Researcher: The target is transcription factor Adf-1 from Folsomia candida: MTTKVISAPKSPLDLEEKLILLVQQRPALYDKKDPAYKNRNTRAVMWEEIGKLLGKTEFDCQQLWTKLRSQFSGFLRKLRNPSGKEDKPRPFFRHEGAMRFIRDIVDPDER

The starting nanobody, numbered sequentially along the chain, is: QVQLVETGGGLVQAGGSLRLSCATSGFTSLVLRKGWYRQAPGKERELVASIRFYGALEYADSVKGRFTISRDNAKNTISLEMNSLKPDDTAVYYCNILKVNPDNGDNWGQGTQVTVSS

This is the structural model for those sequences.
Amino acid sequence: MTTKVISAPKSPLDLEEKLILLVQQRPALYDKKDPAYKNRNTRAVMWEEIGKLLGKTEFDCQQLWTKLRSQFSGFLRKLRNPSGKEDKPRPFFRHEGAMRFIRDIVDPDER
Amino acid sequence: QVQLVETGGGLVQAGGSLRLSCATSGFTSLVLRKGWYRQAPGKERELVASIRFYGALEYADSVKGRFTISRDNAKNTISLEMNSLKPDDTAVYYCNILKVNPDNGDNWGQGTQVTVSS
């Protein structure tokens, strides 16, 4: 058993969760049905705002989001198509719960 | 400004129960986590229970099965139901909110004393 230390809020895991929540609040960044999805100026303002809130550049936030989406997509693929699925452990992704809101977007119809 | 007000503390005999409540107001920023921490005299403040923005719950091992965190989003409250209380649970209990933007200051309540007598 590992006792968790009451943490500083600025750990790397807190940053990733913050980004996920901030993107979740801005459907134009991930949902094709959002009226602003194709509006480059609106999306750029959204990334600028996220960068200011996180103390990061817009580019760094976009890169991190791209990485997280890729990791989540890969995780969902492993869940759907496990090699030797009869006795392999369930794959792990630490942001599975937080990123559930984009599941149908990154893996829309892969059975 | 965010305000946190804890209530429900008190003196209780071992084996007894208490329900803590924390009213939160002044939402100006998104919240990642809400939770209960406790601090006994001479010890560091420790996590008791938390609830993340997507609903996931976390409990300290020492309270699992005895304590339950819950939230009521309509009332902007979180609660901690504490059952089977032990003298080791004696502490000041604090409500805490972890916000996305840390510049909005400290997100702790004033605390409420829980004392469990043997």

Modeller: Every structure and binding outcome here is a prediction from a modelled interface, not a measurement.

Researcher: The first trial is L32K in the binder's CDR1, where leucine rests against the target's E17, K18 and L21. Is that bad news for binding?

Modeller: Yes, predicted binding suffers badly, and no reliable complex emerges. Lysine probably fits poorly because it brings positive charge near the target's K18 and takes a compact, nonpolar partner from L21.

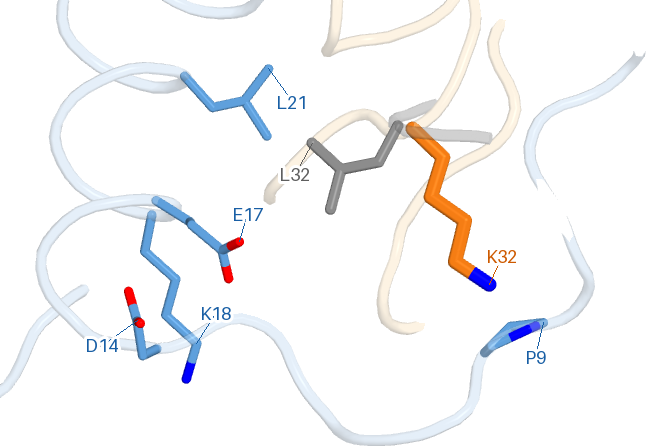
L32K near target E17, K18 and L21, with the old side chain gray, the new one orange and target residues blue. Dashes in these pictures mark polar contacts in a single prediction; the description keeps to bonds found in a majority of the models.

Researcher: R33K in CDR1 and R52Y in CDR2 replace arginines that form salt bridges with target D14 and E17, respectively. Does the pair strengthen or weaken binding?

Modeller: It is predicted to weaken it greatly, leaving no dependable pose. Lysine has fewer hydrogen-bonding options than arginine and tyrosine lacks the charge, so either substitution could be responsible.

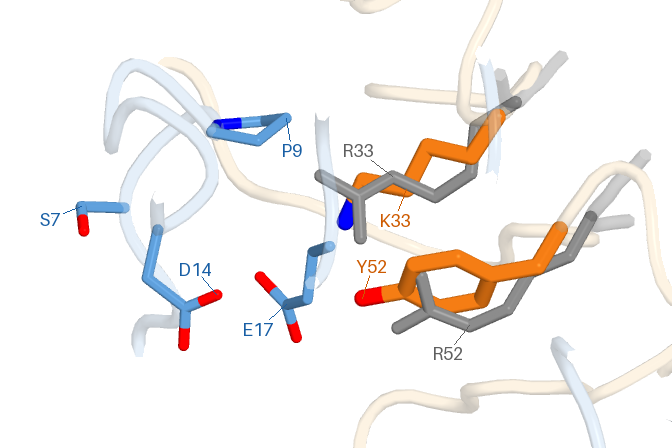
R33K and R52Y near target D14 and E17.

Researcher: The binder's Y54, in CDR2, lies against target G97 and A98. What is the impact of Y54F?

Modeller: Predicted binding strength drops sharply, and the placement becomes uncertain. Only a hydroxyl is removed, and the starting contacts don't explain why that matters so much.

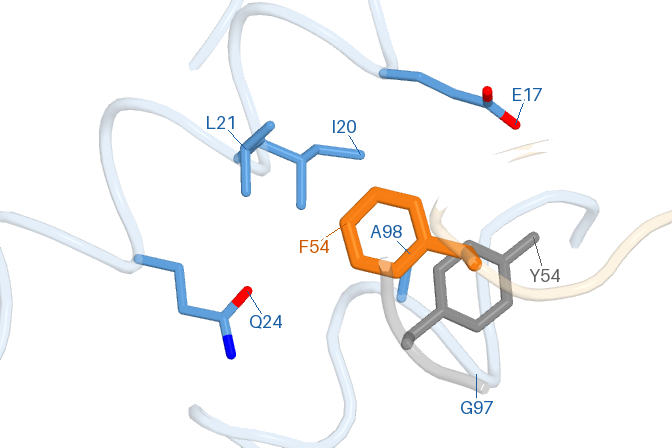
Y54F near target E17, G97 and A98.

Researcher: Y54N changes that same tyrosine, alongside P102Q in CDR3, where proline grazes target K10 and K18. Is this variant worse than the parent sequence?

Modeller: Yes, it is predicted to be far worse, with no convincing pose. Losing the ring against G97 and A98 or the proline's rigidity might matter; this trial cannot separate them.

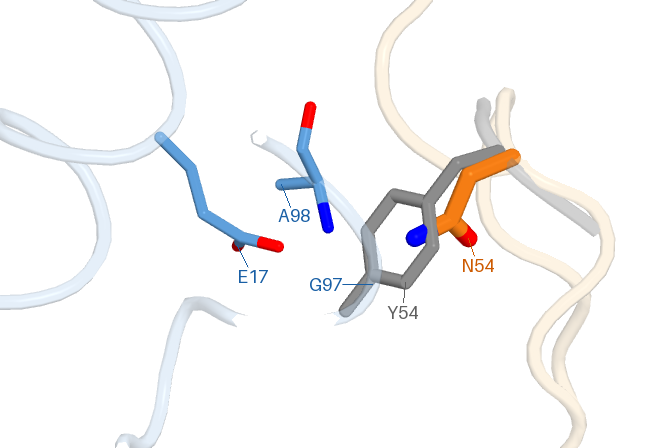
Y54N laid onto the parent's pose, near target E17, G97 and A98.

Researcher: The binder's L98, in CDR3, only brushes target D14. Is L98Y bad news?

Modeller: No, good news: predicted binding rises, and this becomes the parent sequence. Tyrosine hydrogen-bonds to D14 and packs against both it and target K18, so a longer ring with a polar tip seems to suit this charged surface. The binder's Y54 also gains a hydrogen bond to target E17.

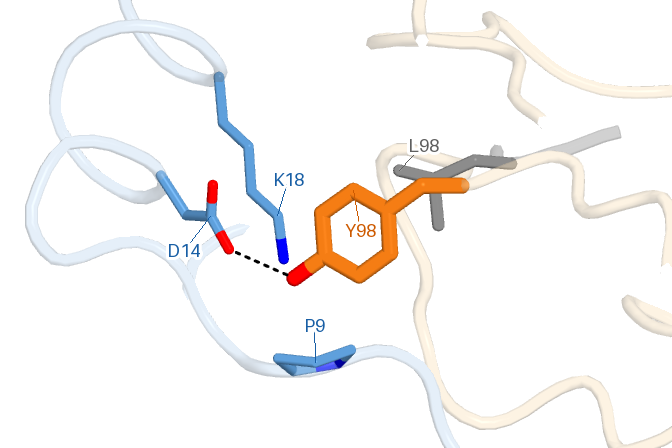
L98Y near target P9, D14 and K18.

Researcher: In this parent, the binder's L32 touches target E17 and K18. Does L32Y strengthen or weaken binding?

Modeller: It is predicted to weaken it. Tyrosine keeps both contacts, but the binder shifts, perhaps to accommodate the ring. Its S29 gains a backbone hydrogen bond to target Q25, while L30 leaves target L21 and Q25, and R33 loses its salt bridge to D14.

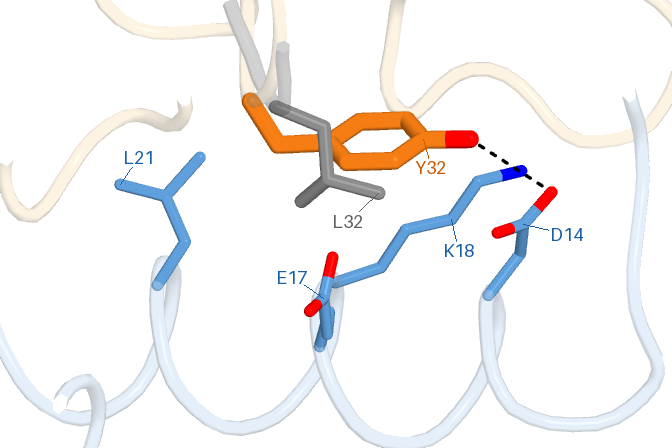
L32Y near target D14, E17, K18 and L21.

Researcher: Next come R52K and Y54F together. The arginine packs against and ion-pairs with target E17; the tyrosine hydrogen-bonds to E17 and covers G97 and A98. What is the impact?

Modeller: Predicted binding strength falls steeply, without a trustworthy pose. Y54F is already damaging alone in the starting design, so this says little about lysine at binder position 52.

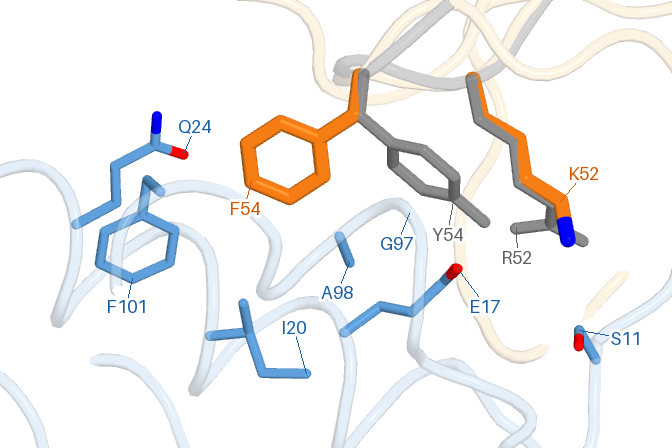
R52K and Y54F laid onto the parent's pose, near target E17, G97 and A98.

Researcher: Y54T and Y98H replace two binder tyrosines, one contacting target E17, G97 and A98, the other D14 and K18. Is that worse than the parent sequence?

Modeller: Yes, much worse in the prediction, which finds no reliable arrangement. Both replacements are shorter and may fall short of their partners, though their separate effects are unresolved here.

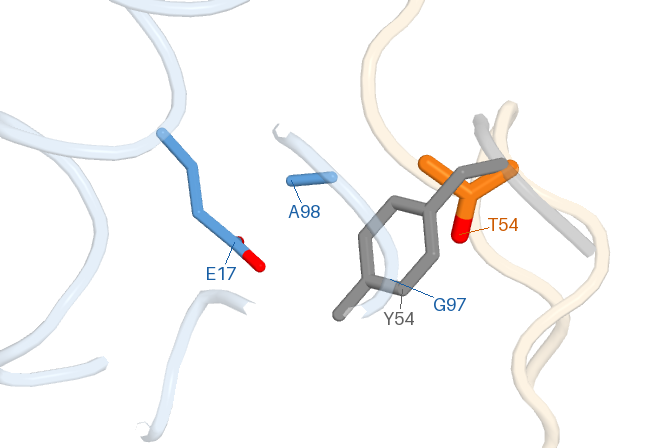
Y54T laid onto the parent's pose, near target E17, G97 and A98.

Researcher: A56G in CDR2 and D106S in CDR3 change residues with no consistent target contact. Is that bad news?

Modeller: No, predicted binding improves, and both are carried forward. Serine packs against target V5, glycine makes no steady contact, and the binder's Y54 loses its hydrogen bond to E17. Removing a charge near valine or loosening CDR2 could help, but neither substitution can be credited alone.

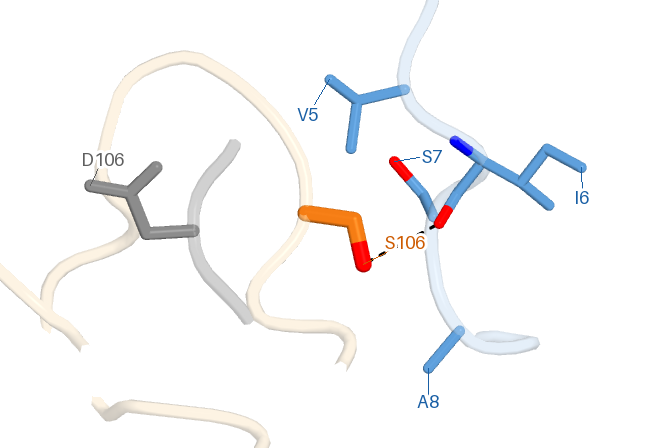
D106S near target V5, I6, S7 and A8, with the old binder laid onto the new pose.

Researcher: The binder's F53, in CDR2, sits against target L21 and A98. Does F53I strengthen or weaken binding?

Modeller: It is predicted to weaken it severely, and no clear pose remains. Isoleucine is also hydrophobic, so this patch probably needs the breadth of an aromatic ring.

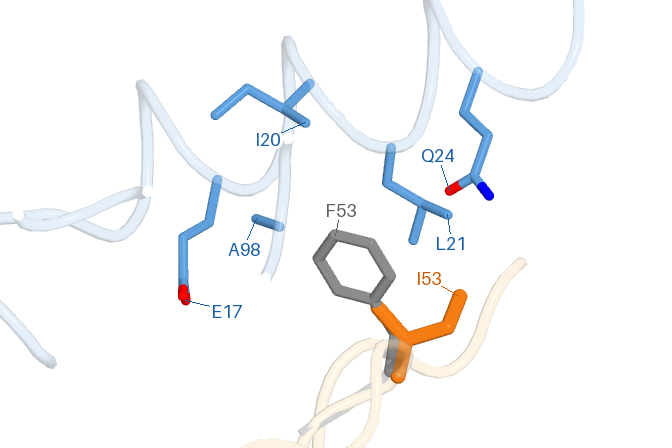
F53I laid onto the parent's pose, near target L21 and A98.

Researcher: The binder's R33 now hydrogen-bonds to the backbone of target P9 as well as pairing with D14. What does R33H do?

Modeller: Predicted binding strength decreases. Histidine holds no steady contact, probably because it is shorter and mostly uncharged. The binder's L32 gains packing on target L21, but R52 loses packing on E17, and Y98 on K18.

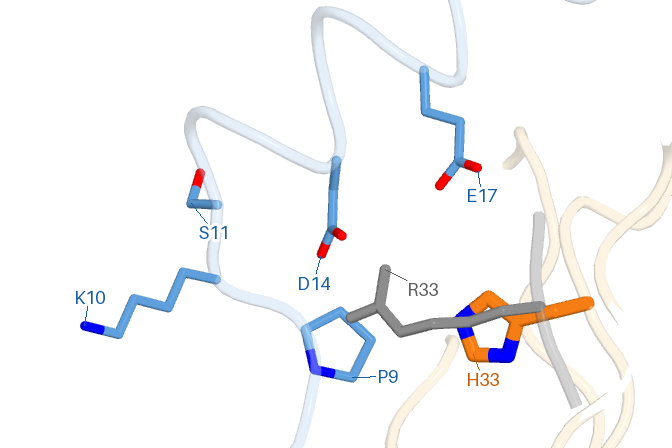
R33H near target P9, D14 and E17.

Researcher: Now Y98H comes alone, replacing the binder tyrosine that hydrogen-bonds to target D14 and packs against D14 and K18. Is it worse than the parent sequence?

Modeller: Yes, it is predicted to be worse. Histidine only skims target A8, P9 and D14. Like the original leucine, it seems to lack the reach to engage D14 and K18 together.

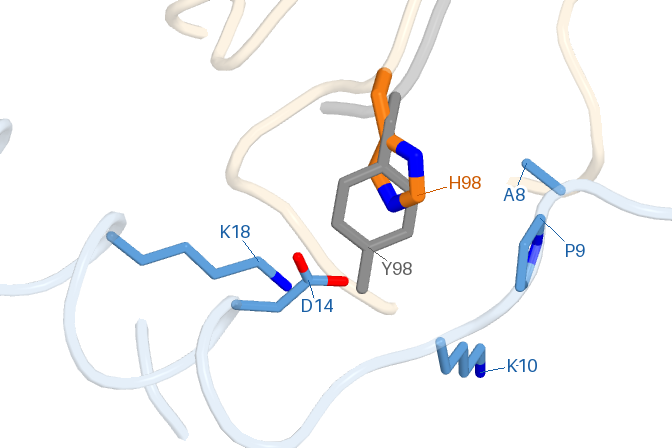
Y98H near target A8, P9, D14 and K18.

Researcher: F53W replaces the binder phenylalanine lying on target L21 and A98. Is that bad news?

Modeller: No, predicted binding rises, giving a new parent sequence. Tryptophan keeps those contacts, extends onto target E17 and I20, and hydrogen-bonds to Q24. Its broader ring and NH group plausibly suit a hydrophobic patch with a polar rim.

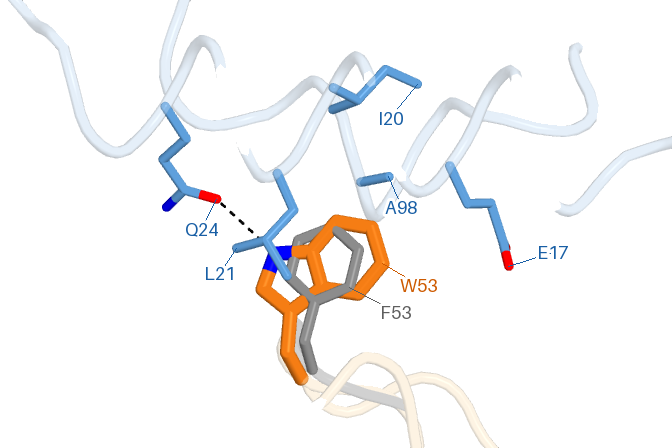
F53W near target E17, I20, L21, Q24 and A98.

Researcher: In this parent, the binder's S106 makes only glancing contact with target A8. Does S106A strengthen or weaken binding?

Modeller: Neither; predicted binding stays about the same, and serine is retained. Alanine makes no lasting contact, while the binder's R33 regains its hydrogen bond to the backbone of target P9. The serine hydroxyl appears dispensable.

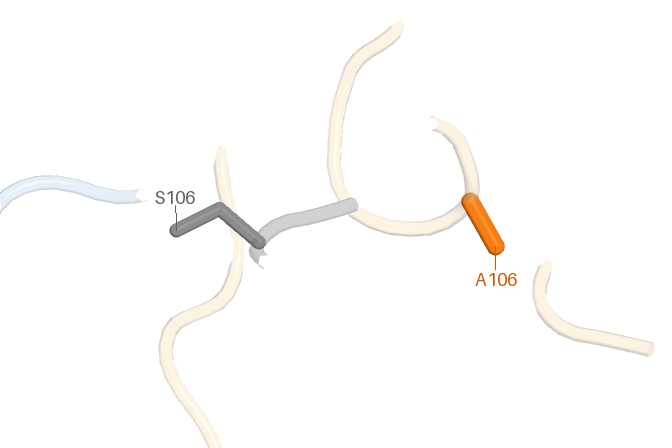
S106A with the old binder laid onto the new pose and no target residue close enough to draw.

Researcher: The binder's W53 contacts target E17, I20, L21, Q24 and A98. What is the impact of W53E?

Modeller: Predicted binding strength drops heavily, with no credible placement. Glutamate removes the ring and would put negative charge beside E17 and a hydrophobic patch, both likely penalties.

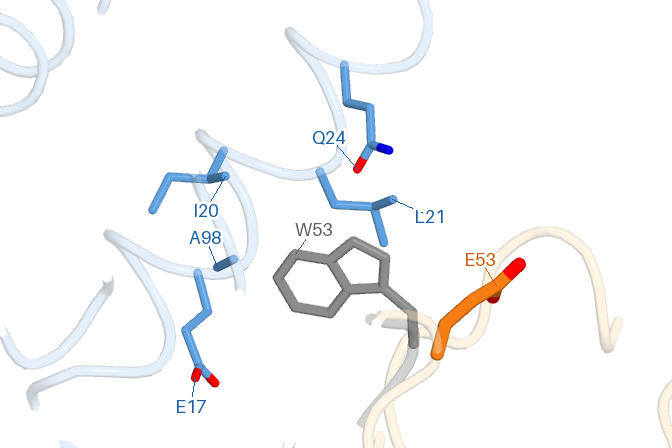
W53E laid onto the parent's pose, near target E17, I20, L21, Q24 and A98.

Researcher: L32Y returns in the current parent, where leucine touches target E17, K18 and L21. Is it worse than the parent sequence?

Modeller: Yes, predicted binding is worse. Tyrosine keeps only K18, and the pose moves again, separating the binder's L30 from target L21 and Q25, and R33 from D14. The ring seems too bulky in either background.

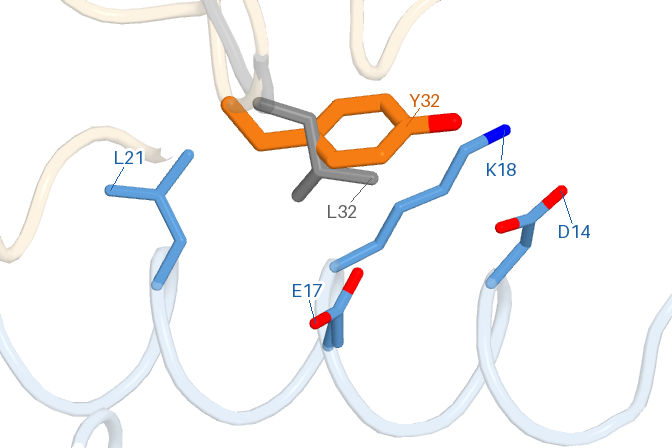
L32Y near target D14, E17, K18 and L21.

Researcher: Which design is best overall?

Modeller: The one carrying F53W, A56G, L98Y and D106S, with a confidently modelled interface and far better predicted binding than the start: QVQLVETGGGLVQAGGSLRLSCATSGFTSLVLRKGWYRQAPGKERELVASIRWYGGLEYADSVKGRFTISRDNAKNTISLEMNSLKPDDTAVYYCNIYKVNPDNGSNWGQGTQVTVSS

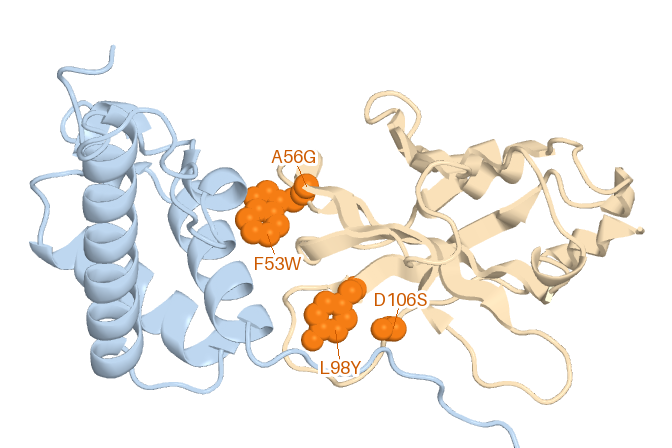
The final complex, with the target pale blue, the binder pale orange and side chains differing from the start as orange spheres.

Researcher: What does this target want from a binder?

Modeller: The predictions favor covering the target's helical face from D14 to Q25, along with G97 and A98. On the binder, they favor a broad aromatic at 53, preferably tryptophan, tyrosines at 54 and 98, and a compact leucine at 32. Arginine at 33 pairs with target D14, and arginine at 52 with E17, although 52 is never changed alone.

The binder's L30, V100 and P102 add packing, and its framework R45 and W108 contact target I6, but their individual importance is untested. Serine and alanine serve about equally at binder position 106.

The predictions argue against lysine or added bulk at 32, histidine at 33 or 98, and nonaromatic residues at 53. Even removing the hydroxyl at 54 is predicted to be costly.